User: How can a small binder cover a helical surface where aromatic and aliphatic side chains lie among many carboxylates? The target is the UPF0122 protein ANASTE_02294 from Anaerofustis, and the binder is an 80-residue minibinder.

Target sequence: MEKYFKMSYLIDIYSSLLTDKQLKVLEYYYNDDISLSEIASMLNISRQGVYDTLKRAEKIISEYDDKLNLLEKYERNIELIDKLEGLCEDKESLSLIKEIRENL

Starting binder: SRRRFSPEARPAVDVIEEILELGKPNRELSFRLYKGAVLAPDDPEIRRLGRLAKRLGRAARDGDREAMEATKAEMREVLA

Computed backbone of the complex, before any changes:
Amino acid sequence: MEKYFKMSYLIDIYSSLLTDKQLKVLEYYYNDDISLSEIASMLNISRQGVYDTLKRAEKIISEYDDKLNLLEKYERNIELIDKLEGLCEDKESLSLIKEIRENL
Amino acid sequence: SRRRFSPEARPAVDVIEEILELGKPNRELSFRLYKGAVLAPDDPEIRRLGRLAKRLGRAARDGDREAMEATKAEMREVLA
Repeated sequence: MEKYFKMSYLIDIYSSLLTDKQLKVLEYYYNDDISLSEIASMLNISRQGVYDTLKRAEKIISEYDDKLNLLEKYERNIELIDKLEGLCEDKESLSLIKEIRENL
Repeated sequence: SRRRFSPEARPAVDVIEEILELGKPNRELSFRLYKGAVLAPDDPEIRRLGRLAKRLGRAARDGDREAMEATKAEMREVLA
């Protein structure tokens, strides 16, 4: 369960690095829990073609996150902004915090 | 917690309820769902809610309002 939710989150972060075909295969597999055989039928390509597309897309995401650490950075920033929110009571500060959350 | 869901699943269920209130997931809610899933039991209904939340996010990205409403209705049914 954790693996699918984690990949689904990473797909959202790194989607701009993927071709439309790669993104669609990843989303069908990880978000919609559709088998490789069923994806192949839907896209009218071989099961091996789906597998190769999936593995290439996974590699792109993992290599970029290994270097950029965006998931880890996001985790840390959420922790920090939660603590800051707990220290603030004025509406202006809370509004700025909300804007920061929306831009993370 | 609700009778159908263990206490360990409560963080994930809470996020699903927040997604329904907002009308779609966002990056923070998706992150919190991921974190809640670490604690969630392997419950078929929790897995189904997770898939529905992802389907809702895609429908929102595609601007497909009919799919969004249908998906939210399914999510509410699972929670009921």

Model: It has to bury the greasy groups while leaving the acids in water or giving them partners. At the start, binder helix 2 lies against target Phe5, Tyr9, Tyr74 and Ile78, while helix 3 offers arginines to target Asp32 and Asp33. Every structure and binding outcome here comes from computation, not experiment.

User: Taking the start as the running best, report the expected binding outcome of the binder changes Arg27→Trp/Lys54→Gln/Arg58→Asn.

Model: Likely much impaired. Binder Arg27 normally hydrogen-bonds to the backbone of target Leu104, Lys54 touches target Ser8 and Asn31, and Arg58 pairs with target Asp32. The mutant cannot be placed reliably, so blaming the lost positive charge is an inference.

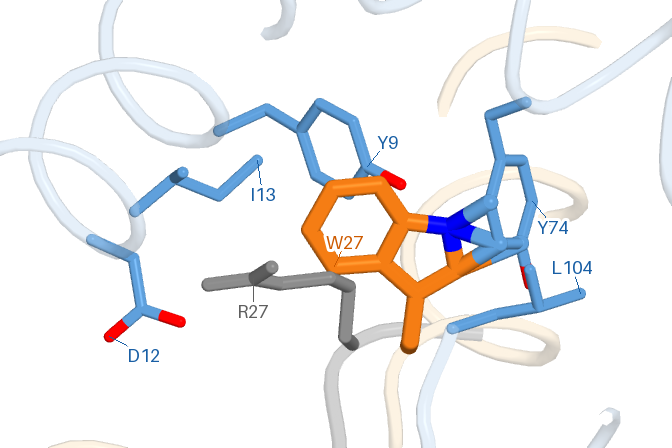
Arg27→Trp near target Tyr74 and Leu104, with the old side chain gray, the new one orange and target residues blue. Each close-up shows one of several predicted models, with close polar atoms joined by dashes; the discussion ignores those that don't recur across predictions.

User: If Glu28→Trp/Val38→Asn/Gly50→Phe were made, would you call the result a stronger or weaker binder?

Model: Stronger, by prediction, and it becomes the running best. Binder position 28 gives up a salt bridge to target Arg101 but escapes the like charge of Asp82, and its indole lies against target Ile78, Arg101 and Leu104. Phe50 covers target Phe5 and Ser8, where glycine only grazed Phe5, and position 38 shifts from target Glu2 to Phe5. Added burial may explain the gain, though no single change can be credited.

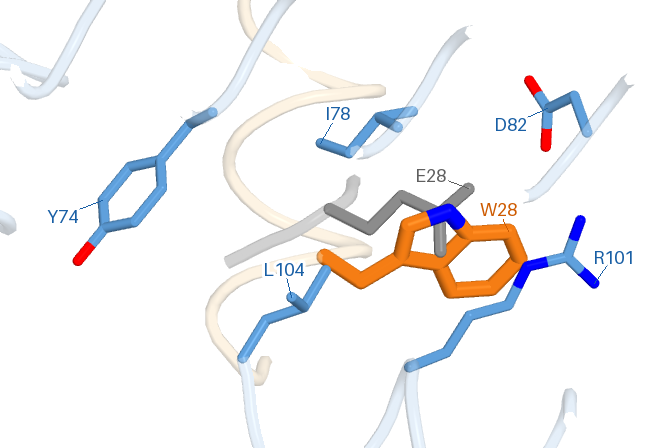
Glu28→Trp among target Ile78, Asp82, Arg101 and Leu104.

User: Is this binder worse after Asp42→Ser/Arg47→Leu/Arg58→Ile than the running best is?

Model: Yes, it is predicted to bind far worse. Binder Ile58 still touches target Glu27 but cannot keep arginine's salt bridge to Asp32, and binder Arg51 loses that aspartate too. Leu47 meets target Met1 and Phe5, apparently without compensating, while position 42 stays off the interface.

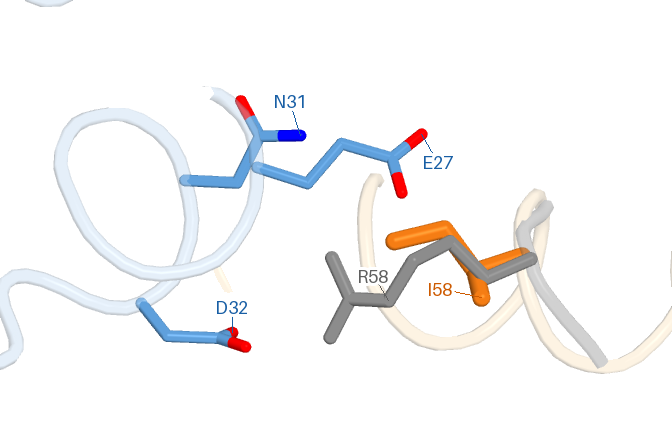
Arg58→Ile beside target Glu27, Asn31 and Asp32.

User: Say what Tyr34→Arg/Lys54→Arg/Arg58→Glu does to the interaction with the target.

Model: It is expected to loosen it greatly, leaving no trustworthy bound arrangement. The binder loses the ring that rests on target Phe5, Lys6 and Tyr9. Glu58 would also bring a negative charge toward target Glu27 and Asp32, which probably repel it.

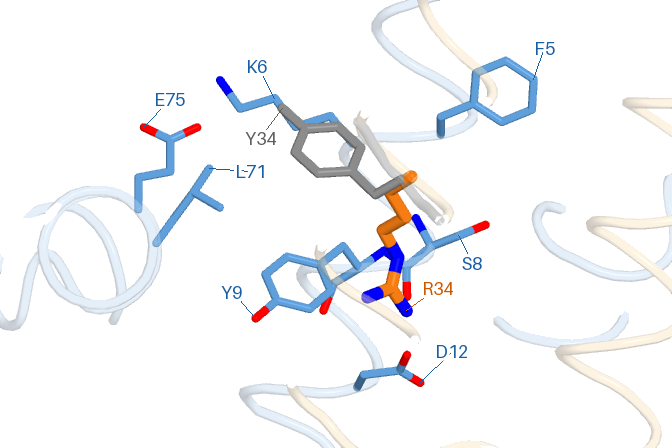
Tyr34→Arg, laid onto the earlier design's pose, near target Phe5, Lys6 and Tyr9.

User: Report the expected outcome of Trp28→Glu/Phe31→Met/Ala37→Val/Phe50→His relative to the running best.

Model: Likely improved, so this mutant takes over, with Asn38 carried along. Binder His50 keeps a ring against target Phe5 and adds a hydrogen bond to Tyr9. Flexible Met31 settles against target Leu71, Tyr74 and Ile78, whereas phenylalanine met Tyr9, Glu75 and Ile78. Val37 stays on target Phe5, and the restored Glu28 regains its salt bridge to target Arg101. Tryptophan at 28 is thus dispensable here, but the individual contributions cannot be separated.

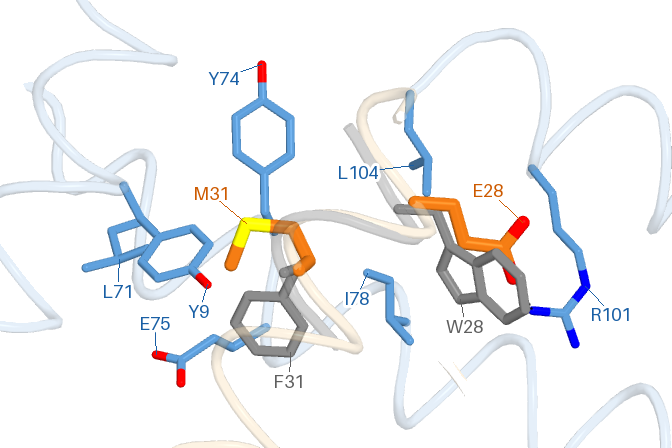
Phe31→Met and Trp28→Glu with target Leu71, Tyr74, Ile78 and Arg101.

User: Would Ser30→Ala/Leu39→Glu/Pro41→Gly/Lys54→Ile make a stronger or weaker binder?

Model: Much weaker in the prediction, which finds no dependable complex. Isoleucine cannot replace the salt bridge from binder Lys54 to target Asp12, and glycine may slacken the loop where Pro41 meets target Met1 and Phe5. Ser30 normally touches target Tyr9, while Leu39 has no lasting partner.

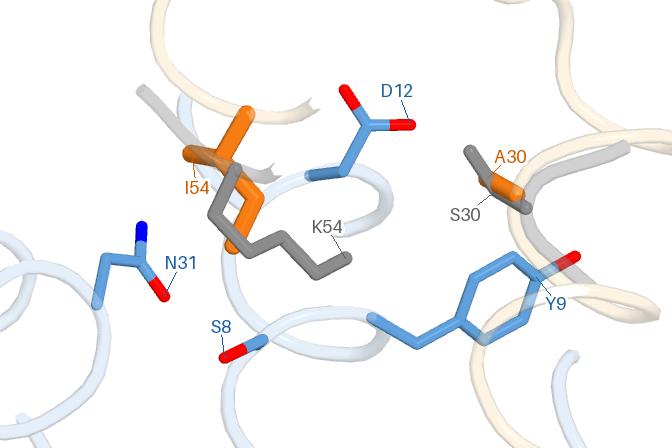
Lys54→Ile and Ser30→Ala near target Ser8, Tyr9 and Asp12.

User: Is the binder worse after Leu29→Asp/Met31→Tyr/Asn38→Val/Ala67→Glu?

Model: Yes, its modelled binding is worse. Binder Tyr31 reaches target Tyr9 and Glu75 but gives up methionine's contact with Ile78, and binder His50 loses its hydrogen bond to Tyr9. Those losses may outweigh Val38 resting on target Glu2 and Phe5 and a new salt bridge from binder Lys35 to target Glu75. Positions 29 and 67 remain outside the interface.

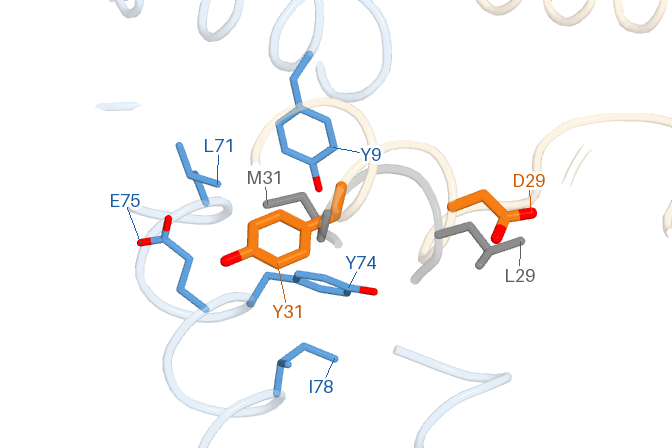
Met31→Tyr and Leu29→Asp with target Tyr9, Tyr74, Glu75 and Ile78.

User: Say what Tyr34→Leu/Pro41→Tyr/His50→Ile does to the interaction.

Model: It sharply loosens the predicted interaction, and the new contacts are uncertain. In the running best, binder Tyr34, Pro41 and His50 all surround target Phe5. The changes plausibly disturb that enclosure, and isoleucine's side chain cannot hydrogen-bond to target Tyr9.

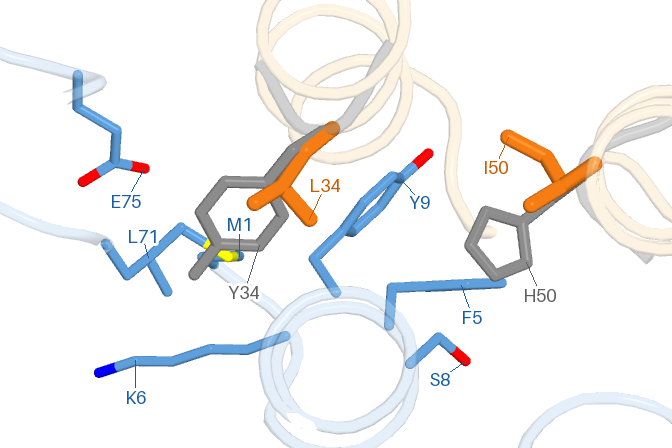
Tyr34→Leu and His50→Ile around target Phe5 and Tyr9.

User: Report the expected outcome of Arg27→Val/Glu28→Trp/His50→Tyr/Arg51→Leu.

Model: Likely severely impaired. Binder positions 28 and 51 lose their salt bridges to target Arg101 and Asp33, and Val27 falls short of target Ile13. Tyr50 hydrogen-bonds to target Ser8 and the Phe5 backbone but leaves Tyr9. Trp28 has now appeared in both a gain and a loss, so its companions evidently matter.

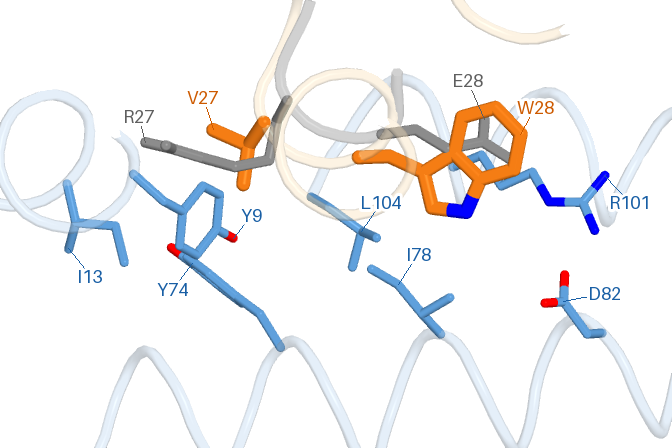
Glu28→Trp and Arg27→Val near target Ile13, Ile78, Arg101 and Leu104.

User: With Tyr34→Asn/Val37→Met/Arg47→Leu/Arg58→Lys, would you call the binder stronger or weaker?

Model: Far weaker, as computed, with no convincing placement. Asparagine is probably too small to match binder Tyr34, which stretches from target Phe5 to Leu71 and Glu75. Val37 and Arg47 also normally touch target Phe5. Lys58 keeps its charge, but whether it still reaches target Asp32 is unknown.

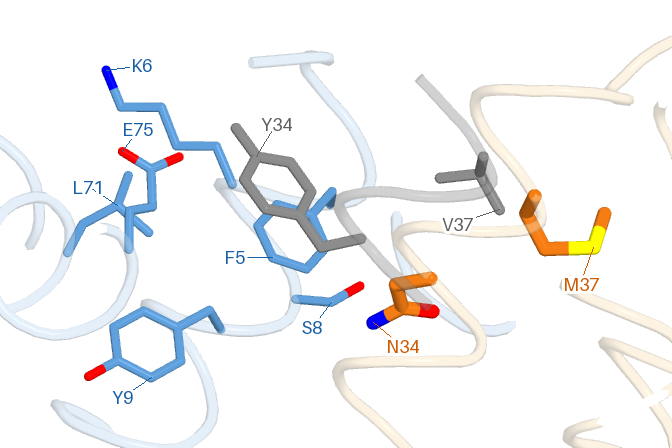
Tyr34→Asn and Val37→Met near target Phe5, Tyr9 and Leu71.

User: Does Arg32→Ala/Arg47→Gln/Lys54→Gln/Arg61→Lys give a worse binder than the running best?

Model: Yes, far worse by prediction, and its position on the target is unresolved. Binder Arg32, Lys54 and Arg61 ordinarily pair with target Asp82, Asp12 and Glu27, respectively. Neutralizing the first two, along with Arg47, probably reduces attraction to this acidic surface.

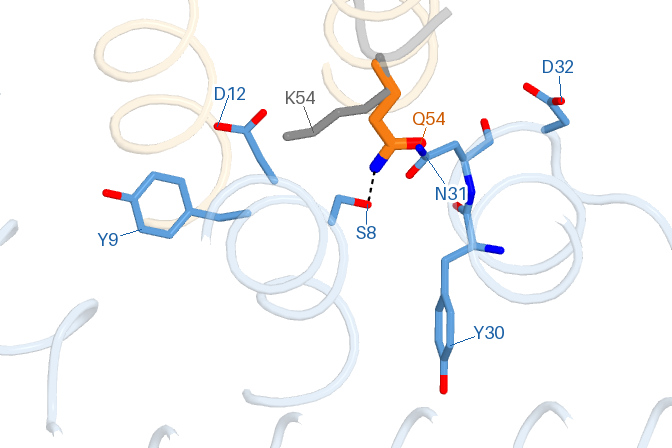
Lys54→Gln beside target Ser8, Tyr9, Asp12 and Asn31.

User: What does Arg32→Tyr/Tyr34→Ile/Arg47→Tyr/Arg55→Tyr do to the interaction?

Model: It loosens the modelled interaction greatly, and no clear binding geometry emerges. The binder sheds positive charge, including Arg32's partnership with target Asp82, and loses the Tyr34 ring against target Phe5 and Tyr9. Tyrosines added elsewhere do not appear to substitute.

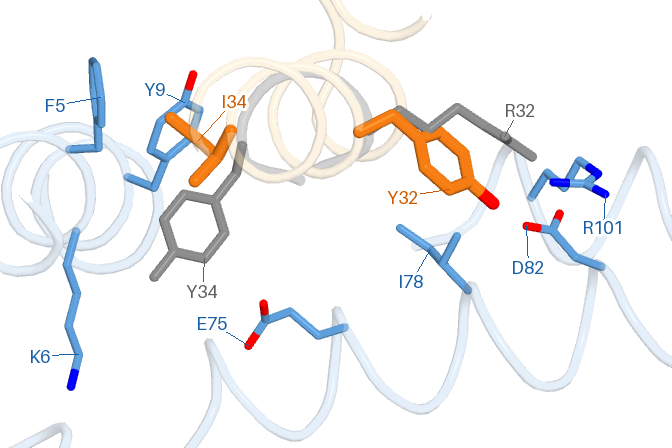
Tyr34→Ile and Arg32→Tyr, laid onto the earlier design's pose, with target Phe5, Tyr9 and Asp82.

User: Report the expected outcome of Tyr34→Leu/Lys54→Arg/Arg58→Gln.

Model: Likely heavily impaired, without a reliable structure to explain why. Binder Leu34 stays hydrophobic and Arg54 stays positive, but both change shape beside target Tyr9. Gln58 also lacks the charge for a salt bridge to target Asp32, so any of these could contribute.

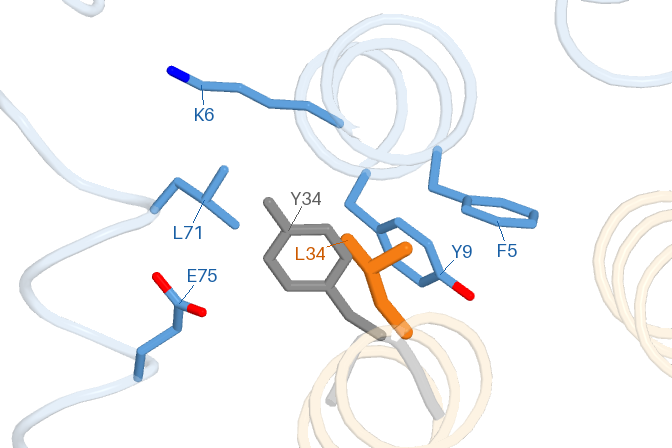
Tyr34→Leu, laid onto the earlier design's pose, near target Phe5, Tyr9 and Leu71.

User: If Asn26→Asp/Met31→Tyr/His50→Phe were made, would the binder be stronger or weaker?

Model: Much weaker, according to the prediction. Binder Phe50 touches target Phe5 and Ser8 but lacks histidine's hydrogen bond to Tyr9. Tyr31 again trades target Ile78 for Tyr9 and Glu75, and binder Tyr34 loses target Leu71, suggesting disturbed packing. Position 26 has no steady partner either way.

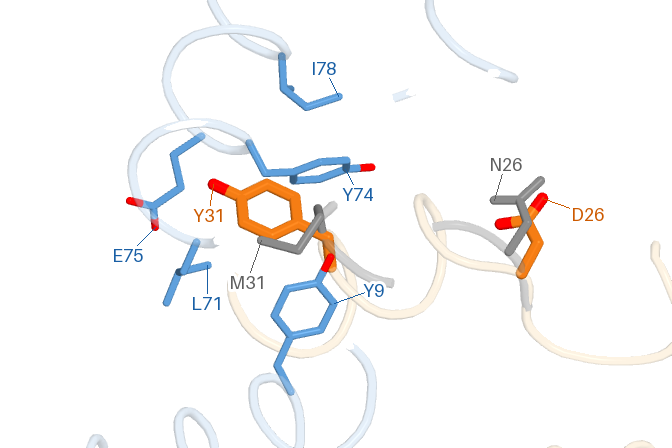
Met31→Tyr and Asn26→Asp with target Tyr9, Leu71, Tyr74 and Ile78.

User: Is the binder worse after Arg32→Tyr/His50→Trp/Arg51→His?

Model: Yes, it is expected to bind far worse. Binder Tyr32 and His51 offer hydrogen bonds to target Asp82 and the Asn31 backbone in place of salt bridges to Asp82 and Asp33. Trp50 spreads over target Tyr4, Phe5, Ser8 and Asn31 but leaves Tyr9. Broader coverage seemingly fails to repay those losses.

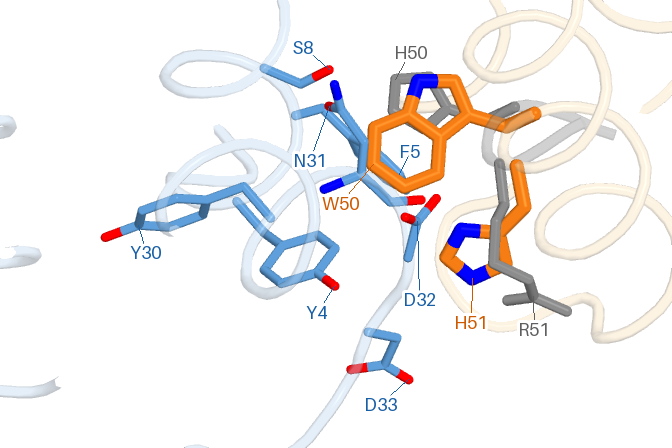
His50→Trp and Arg51→His near target Tyr4, Phe5, Asn31 and Asp33.

User: Say what Met31→Trp/Arg32→Thr/Tyr34→Val does to the interaction.

Model: It loosens the computed interaction by a wide margin. Binder Trp31 gains a hydrogen bond to target Glu75 but leaves Ile78, and short Val34 no longer reaches target Lys6, Leu71 or Glu75. Thr32 drops the salt bridge to target Asp82, and binder His50 loses its hydrogen bond to target Tyr9.

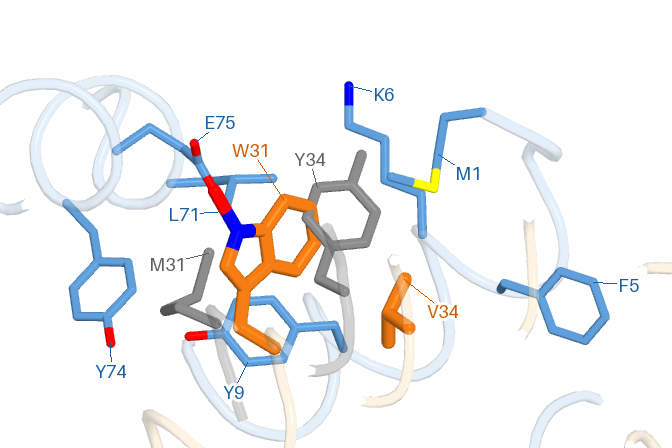
Met31→Trp and Tyr34→Val among target Phe5, Tyr9, Leu71 and Glu75.

User: Report the expected outcome of Asn38→Tyr/Arg47→Asn/Arg51→Lys/Arg61→Leu.

Model: Likely greatly impaired, with the mutant's placement in doubt. Leucine cannot keep binder Arg61's salt bridge to target Glu27, and lysine may not reproduce Arg51's fit at target Asp32 and Asp33. Arg47 normally leans on target Phe5, which binder Asn38 only brushes.

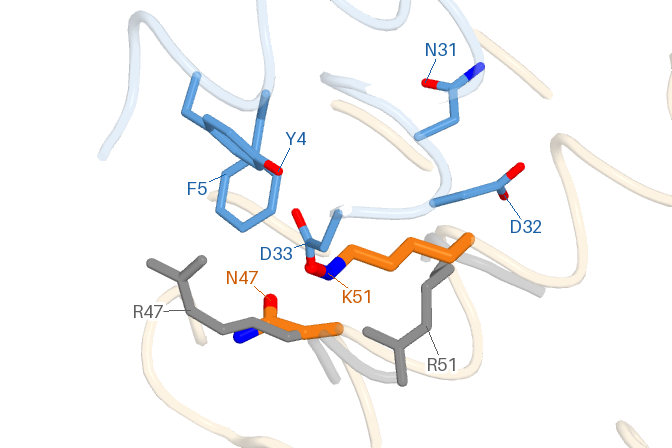
Arg51→Lys and Arg47→Asn near target Phe5, Asp32 and Asp33.

User: Would Arg32→Glu/Pro41→Gly/His50→Arg give a stronger or weaker binder?

Model: Far weaker, as predicted, and no credible complex results. Binder Glu32 would put an acid where arginine pairs with target Asp82. The Pro41 and His50 rings also disappear from around target Phe5, which may compound the loss.

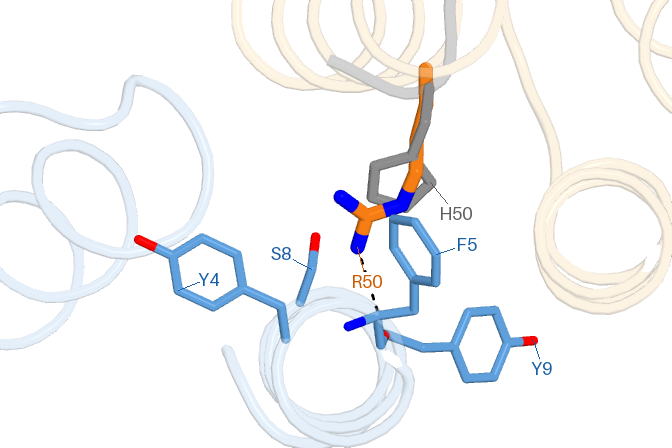
His50→Arg beside target Phe5, Ser8 and Tyr9.

User: Which design is best overall?

Model: The one carrying Phe31→Met/Ala37→Val/Val38→Asn/Gly50→His relative to the start. It is predicted to bind far better than the starting binder, and its interface is modelled with confidence.

Final binder: SRRRFSPEARPAVDVIEEILELGKPNRELSMRLYKGVNLAPDDPEIRRLHRLAKRLGRAARDGDREAMEATKAEMREVLA

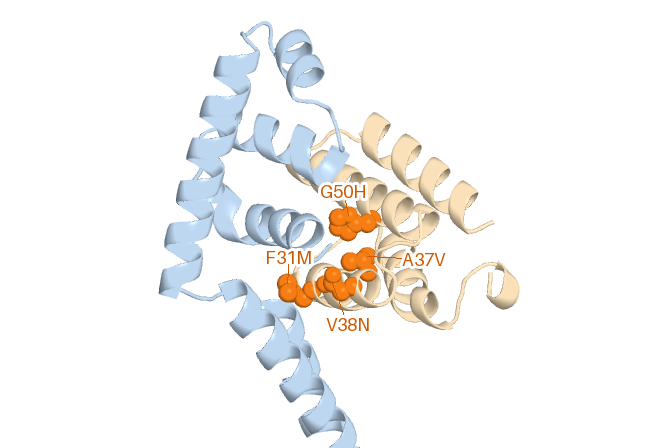
The whole final complex, with the target pale blue, the binder pale orange and side chains that differ from the start as orange spheres.

User: What does this target want from a binder?

Model: The predictions favor a closely fitted core bordered by salt bridges, though the changes come in groups, so each position's preference is an inference. In the core, they favor tyrosine at binder position 34, spanning target Phe5, Tyr9 and Leu71, and flexible methionine at 31 against target Leu71, Tyr74 and Ile78. At 50 they favor histidine, a compact ring that hydrogen-bonds to target Tyr9, with binder Val37, Pro41 and Arg47 helping to enclose target Phe5.

Around the core, they favor long basic side chains: binder Arg32, Arg51, Lys54, Arg58 and Arg61 pair with target Asp82, Asp33, Asp12, Asp32 and Glu27, respectively, while binder Glu28 answers target Arg101. They disfavor neutralizing or reversing those positive charges, replacing Tyr34, and exchanging Met31 or His50 for bulkier aromatics, even when the larger ring touches more of the target.